Q: The target is an HTH hxlR-type domain-containing protein from a Candidatus Verstraetearchaeota archaeon.

Target sequence: MKVSKLVNNATIDILLFISEHGPVRHREISKLVKSRGTLSVVLRELLEDELIARYVDVRGSPVKTYYVVTEKGKHVAKKFVELKELLSS

Starting minibinder: SKEEEEVLLALKAFGNFLTNIYKKAAKTLSPARLKEIKKTMMDLFDSQIDIATPGVKVSKKKIKKAKKKFEKALDKILKKKEKAVAAAQ

Co-folded model of the target and the binder:
């Protein structure tokens, strides 16, 4: 069932991290949350909502999986950054 | 439909999430800053609609009603703050 999950801080934090630091590996993102289950759910939700995209670099061994923000994701991330800035006096 | 209900519930949950942030912000931030934050939050709600609705048949009237309810919740908080500031002058 495709329903947006931008109702929690972990999802927002991960989206902003990928937007700021992308392309990023799963391992780098995992440092933002304590639970591997939470990370997997959040990444799946962001992928399903097309806010991030996943690609594989096959030029090395082992192959590397990266995450980047999409254009839709950039728009959402920009608005959350604006909100955060307004909230800090 | 079940999918429509899930979308409307997700929008309501997202609006409640933002409203709680706004309520906390109103404790310390000026009415002018709260007006800027409200504008950004309304834009975020629109983005959430765009994320949640592709591929789902959802009544435009019900979406508009959900957005209006969210805006009214923010306006109530803003007006209470404006009244409190005016009373202190």
């Amino acid at each position: 069932m495709k329903v947006s999950k931008l109702v929690n801080n972990a999802t927002i934090d991960i989206l902003l991290f990928i937007s700021e630091h992308g392309p990023v590996r799963h391992r780098e993102i995992s440092k933002l949350v304590k639970s591997r289950g939470t990370l997997s759910v959040v990444l799946r939700e962001l992928l399903e909502d097309e806010l991030i995209a996943r690609y594989v670099d096959v030029r090395g061994s082992p192959v590397k999986t990266y995450y980047v923000v999409t254009e839709k994701g950039k728009h959402v991330a920009k608005k959350f950054v604006e909100l955060k800035e307004l909230l800090s006096s | 439909s079940k999918e429509e209900e899930e979308v409307l519930l997700a929008l309501k949950a997202f609006g409640n999430f933002l409203t709680n942030i706004y309520k906390k912000a109103a404790k310390t931030l000026s009415p002018a800053r709260l007006k800027e934050i409200k504008k950004t939050m309304m834009d975020l709600f629109d983005s959430q609609i765009d994320i949640a609705t592709p591929g789902v048949k959802v009544s435009k009237k019900k979406i508009k009603k959900a957005k209006k309810k969210f805006e009214k919740a923010l306006d109530k908080i803003l007006k209470k703050k404006e009244k409190a500031v005016a009373a202190a002058q």

A: Every structure and effect here comes from a computed prediction of the interface, not from measurement.

Q: The first trial is E3->H/T40->Q. Binder E3 rests against target M1, and binder T40 against target E82 and L83. Is this bad news for binding?

A: Yes, very bad news in the prediction. No reliable bound arrangement emerges, so contacts cannot show which swap is responsible. The starting design remains the template.

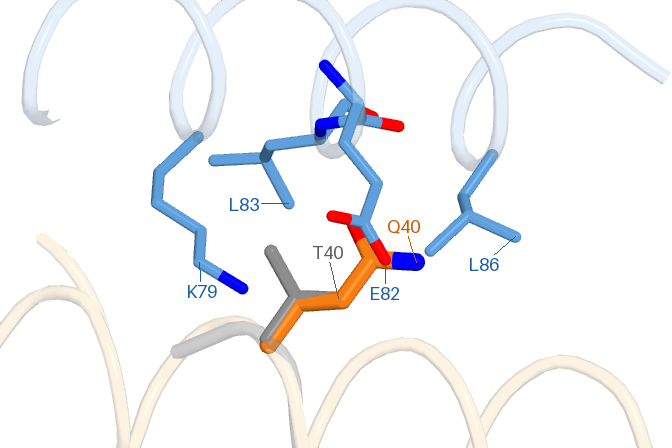
T40->Q overlaid on the earlier pose, with the old side chain gray, the new one orange, and target K79, E82, L83 and L86 blue. Dashes in these pictures mark polar contacts in a single prediction; the text follows the consensus of the predictions, so the two can differ.

Q: Binder I21, in helix 1, touches target L87. Would I21->V/T40->Y, which again replaces that threonine, hurt the binder's grip?

A: Yes, predicted binding weakens sharply, with no dependable pose. Valine may fall short or tyrosine may crowd the interface, but the two effects cannot be separated.

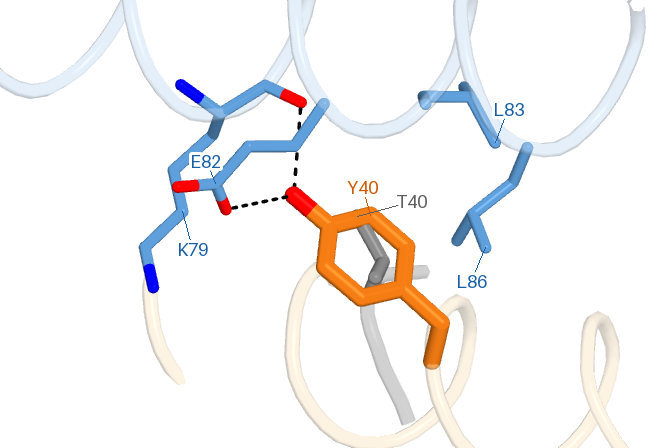
T40->Y beside target K79, E82, L83 and L86.

Q: Rank T40->V alone, at that helix 2 contact with target E82 and L83, against the template. Which binds more strongly?

A: The variant is predicted to, and becomes the template. Valine keeps both contacts. It trades threonine's hydroxyl for a methyl at similar size, which probably suits the nonpolar target L83.

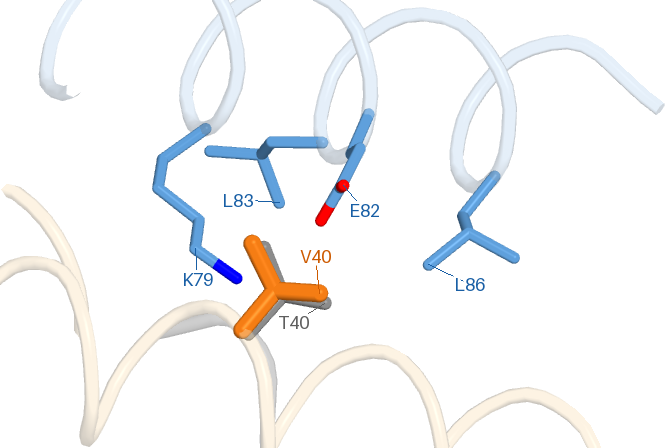
T40->V beside target K79, E82, L83 and L86.

Q: Near that valine, binder D43 lies against target K79 and forms a salt bridge with it. If I introduce V40->A/D43->E, does binding go down?

A: Yes, predicted binding drops. Glutamate keeps the bridge but loses the packing, while alanine only grazes target L83 and L86. Either loss could matter.

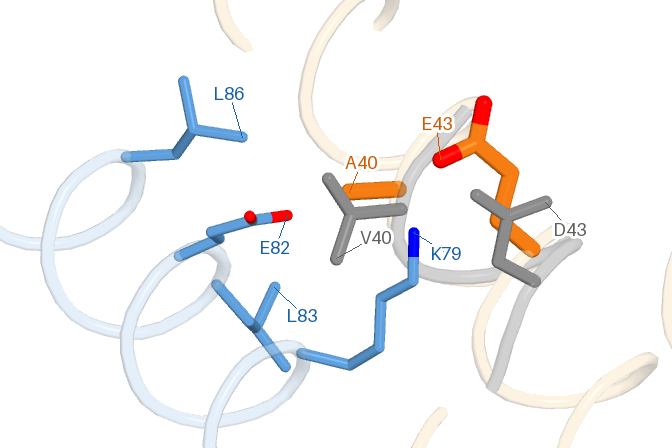
V40->A/D43->E beside target K79, E82, L83 and L86.

Q: Binder R33 hydrogen-bonds to target S89 and the backbone of target L86, while binder Q48 now just brushes target L6. Would I regret ordering R33->L/Q48->E?

A: Probably; modelled binding gets much worse, and the placement is uncertain. Leucine's side chain cannot make arginine's hydrogen bonds, though the added glutamate may also contribute.

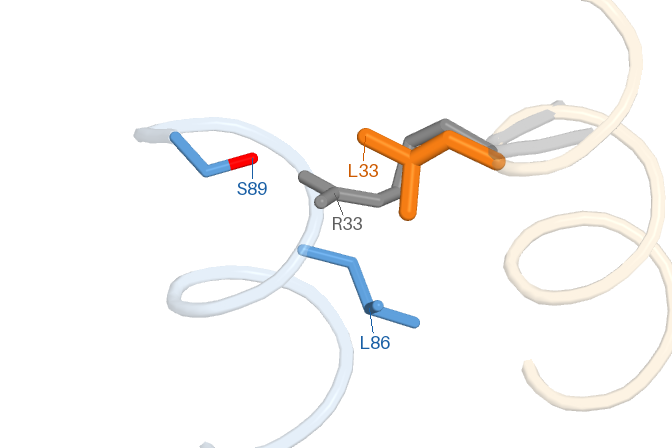
R33->L overlaid on the earlier pose, near target L86 and S89.

Q: Binder E6 contacts target M1, and binder L44 sits against target K79 and F80. Is E6->Y/L44->V bad news?

A: Yes, predicted binding is far weaker, with no trustworthy pose. Valine may be too short to replace leucine, but its effect is not isolated.

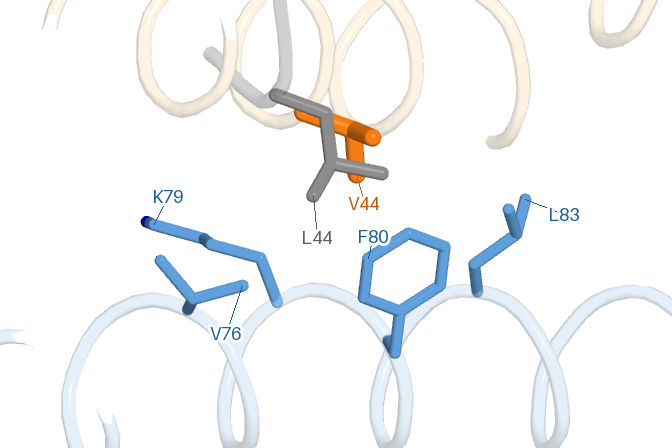
L44->V beside target V76, K79, F80 and L83.

Q: Would A13->L/L44->I hurt the grip? It changes the same leucine and binder A13, which grazes target V7.

A: No, binding is expected to hold about steady, so the template stays. Binder L13 finds no lasting contact, while isoleucine meets target K79, F80 and L83. Target K79 loses its bridge to binder D43 but gains a hydrogen bond from binder S47, so gains and losses may cancel.

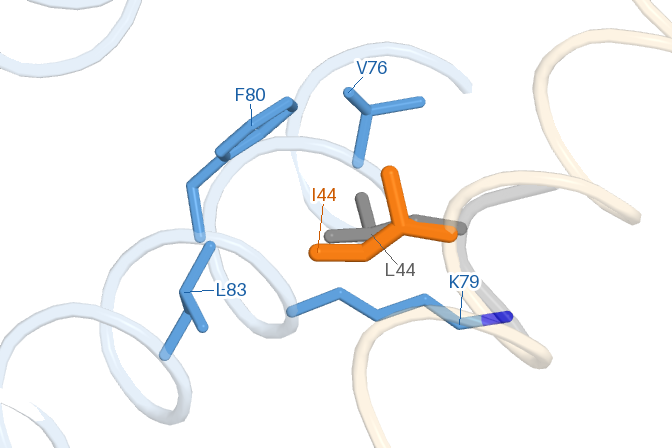
L44->I beside target V76, K79, F80 and L83.

Q: Binder A25 lightly touches target L87. How does A25->P rank against the template?

A: The template is predicted to bind far more strongly. The variant has no reliable pose. Proline lacks the backbone hydrogen that helices use for bonding, so it probably distorts helix 1.

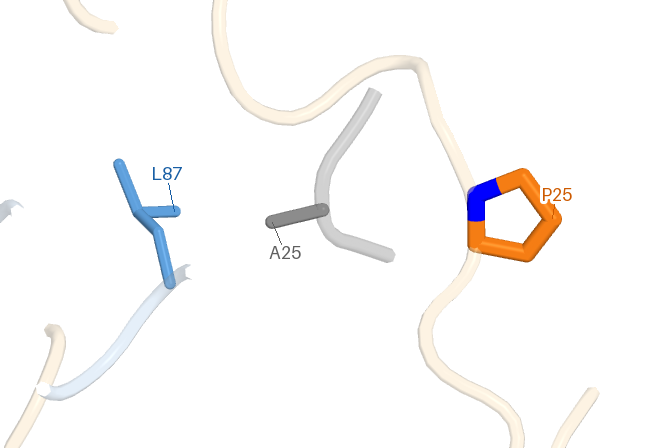
A25->P overlaid on the earlier pose, near target L87.

Q: Binder F17 lies against target V7 and I12, and binder I21 against target L87. With F17->W/I21->Y, does binding go down?

A: Yes, it drops in the prediction. Tryptophan keeps both contacts and adds target F80, but tyrosine only skims target N9 and L87. A poorer fit there may outweigh the gain, though either larger side chain could be responsible.

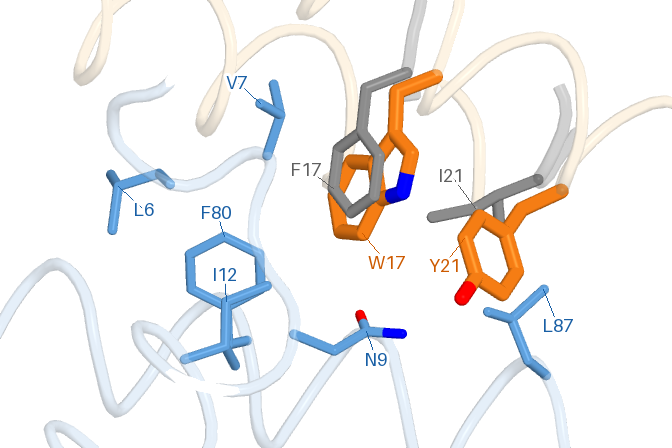
F17->W/I21->Y among target V7, N9, I12, F80 and L87.

Q: Binder S47 hardly reaches target H75 and V76, and binder Q48 hardly reaches target L6. Is S47->M/Q48->Y an order I'd regret?

A: No, it improves predicted binding and becomes the template. Methionine lies across target H75, V76 and K79. Tyrosine meets target L6 and hydrogen-bonds to the backbone of target V3 and S4. Both plausibly fill underused space.

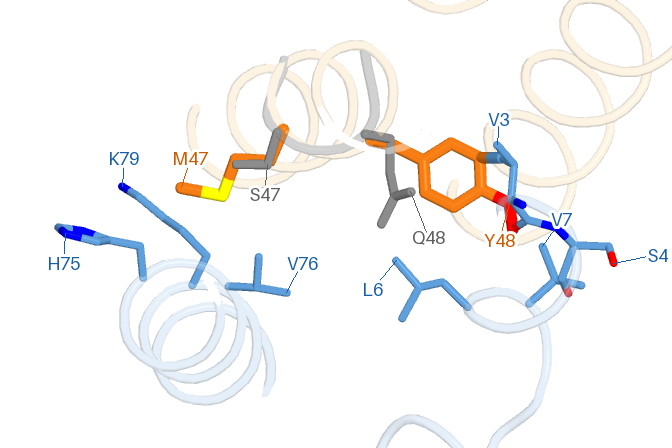
S47->M/Q48->Y among target V3, S4, L6, H75, V76 and K79.

Q: Binder E5 has no stable target contact, and binder A10 touches target V3. Is E5->K/A10->F bad news?

A: No, it is very good news: predicted binding rises greatly, and both swaps join the template. Phenylalanine settles against target K5 and V7, while binder Y48 shifts from target L6 to V7, V76 and F80. The new lysine makes no lasting contact, so the ring is the likelier cause, though it is not tested alone.

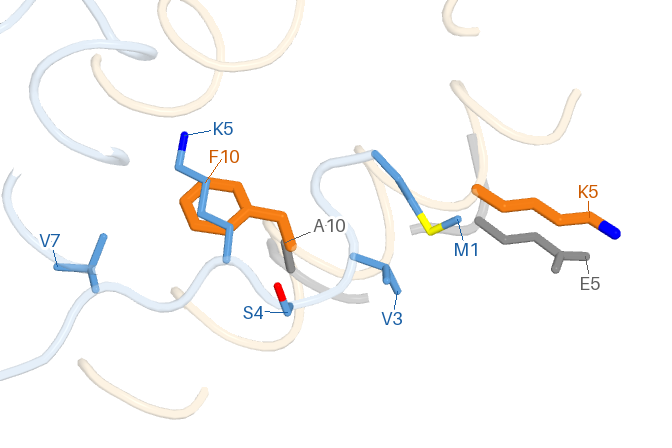
E5->K/A10->F with target M1, V3, S4, K5 and V7.

Q: Binder L18 brushes target L83, and binder D43 bridges to target K79. Would L18->F/D43->P hurt the grip?

A: Yes, modelled binding weakens. Phenylalanine reaches target V7, F80 and L83, but proline gives up the salt bridge and may bend helix 2, possibly masking a benefit from the ring.

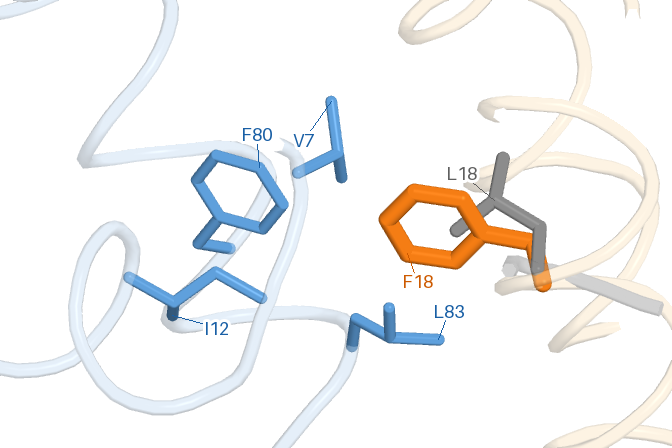
L18->F beside target V7, I12, F80 and L83.

Q: Binder I21 meets target L87, and binder M47 covers target H75, V76 and K79. Which binds more strongly, I21->M/M47->E or the template?

A: The template, by a wide predicted margin. Binder M21 only grazes target L83 and L87. Glutamate hydrogen-bonds to target H75 but no longer covers V76 or K79, and binder F10 and Y48 lose target V7. Reduced nonpolar packing is a likely explanation.

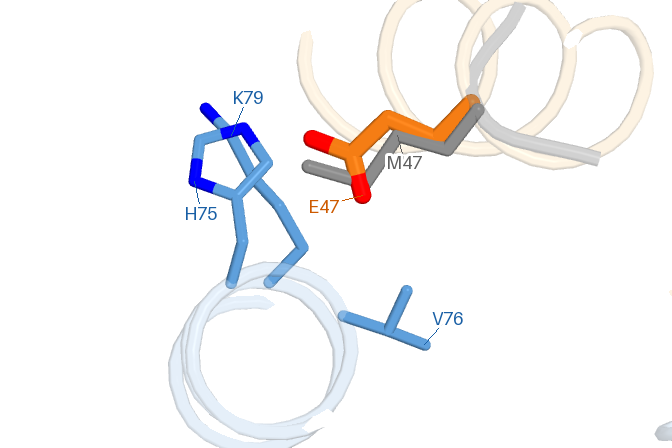
M47->E beside target H75, V76 and K79.

Q: Binder L9 has no consistent target contact, and binder L18 only skims target L83. If I introduce L9->N/L18->I, does binding fall?

A: Yes, it is predicted to fall. Neither new residue holds a target contact, so the contacts do little to explain this.

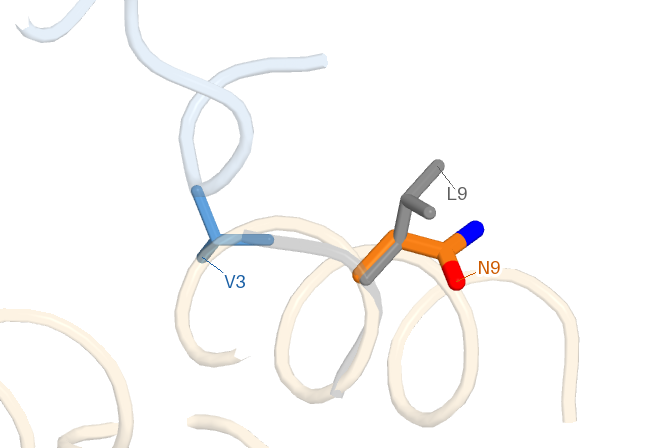
L9->N shown with target V3.

Q: Binder L29, in a loop, rests on target L87, and binder L44 on target K79 and F80. Would I regret L29->V/L44->R?

A: Probably; computed binding is far worse, with no dependable pose. Arginine would put positive charge beside target K79, and shortening the loop residue may cost something too.

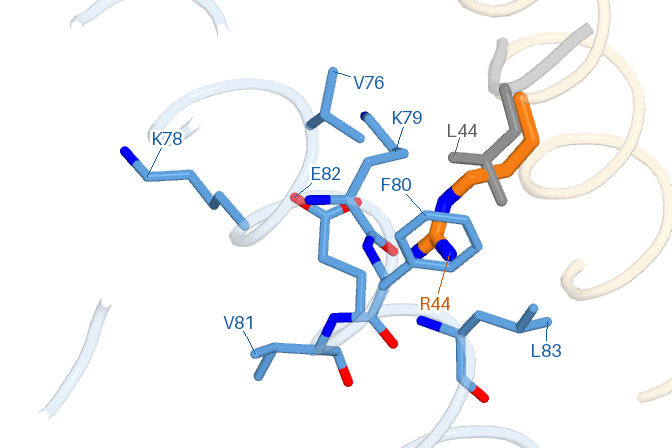
L44->R overlaid on the earlier pose, near target V76, K79, F80 and L83.

Q: Is L44->Y alone, at that same contact with target K79 and F80, bad news?

A: Yes, predicted binding falls steeply. Tyrosine keeps only target F80, binder D43 stops packing against target K79, and binder F10 and Y48 lose target V7. The bulky ring probably disturbs the surrounding fit.

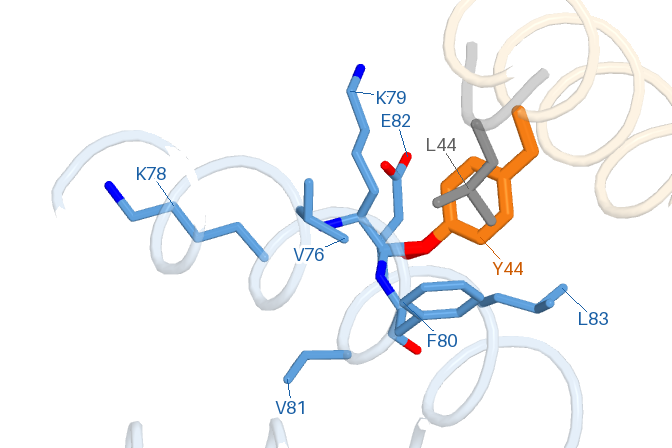
L44->Y beside target V76, K79, F80 and L83.

Q: Binder S1 makes no lasting target contact, while binder F10 lies against target K5 and V7. Would S1->H/F10->L hurt the grip?

A: Yes, the predicted grip is much weaker. Histidine also finds no steady partner, leucine meets target V3 instead, and binder Y48 slips back to target L6. This supports, without proving, the idea that the phenylalanine organizes this region.

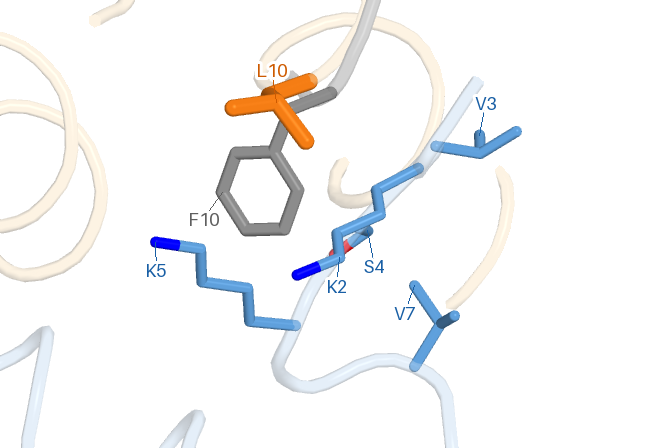
F10->L beside target K2, V3, S4, K5 and V7.

Q: Binder A13 now grazes target L6, and binder L44 still meets target K79 and F80. How does A13->L/L44->V rank against the template?

A: The template is far stronger in the prediction. Binder L13 just brushes target V7, and valine retains only target F80. Since A13->L/L44->I is tolerated, valine's shorter reach is the likelier problem, although that comparison uses an earlier template.

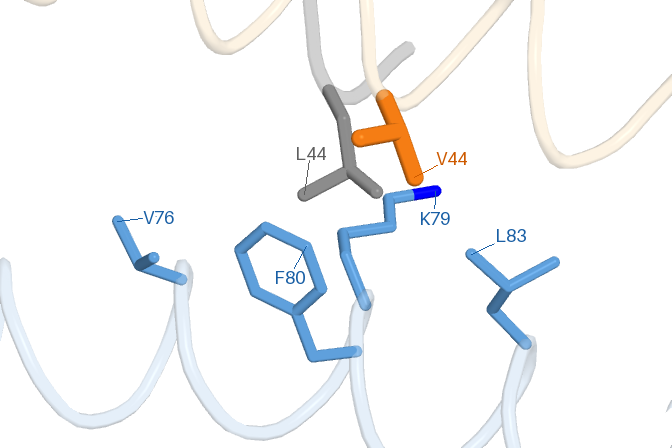
L44->V beside target V76, K79, F80 and L83.

Q: Which design comes out best?

A: The one carrying E5->K/A10->F/T40->V/S47->M/Q48->Y, which has a confidently modelled interface and is predicted to bind far better than the start.

Its sequence: SKEEKEVLLFLKAFGNFLTNIYKKAAKTLSPARLKEIKKVMMDLFDMYIDIATPGVKVSKKKIKKAKKKFEKALDKILKKKEKAVAAAQ

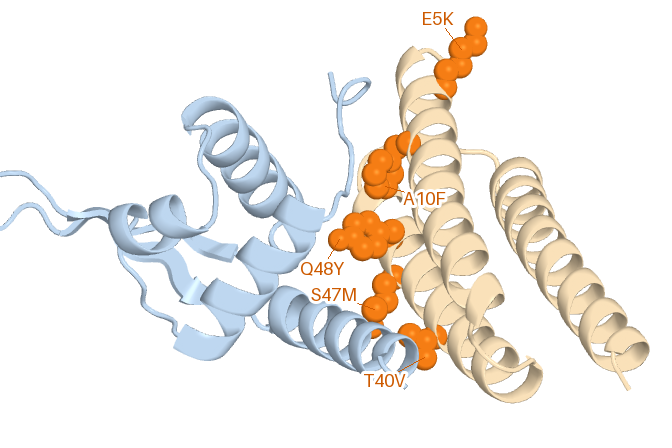
The whole final complex, with the target pale blue, the binder pale orange, and side chains that differ from the start as orange spheres.

Q: What does this target want from a binder?

A: The predictions favor a largely nonpolar face across two helices. Aromatic binder residues F10, F14 and Y48 gather around target V7, with binder F17 on target N8 and I12. Binder M47 supplies a long, uncharged chain across target H75, V76 and K79.

Size appears to matter nearby. Binder position 40 favors valine against target L83, and position 44 favors leucine or isoleucine against target K79 and F80. The best design also keeps binder I21 and L29 on target L87, the salt bridge from binder D43 to target K79, and the hydrogen bond from binder R33 to the backbone of target L86.

The predictions argue against proline in the binder's helices and tyrosine at its position 44. With less certainty, because the swaps come in pairs, they also disfavor valine or arginine at 44, glutamate at 47, leucine at 10, and replacing I21.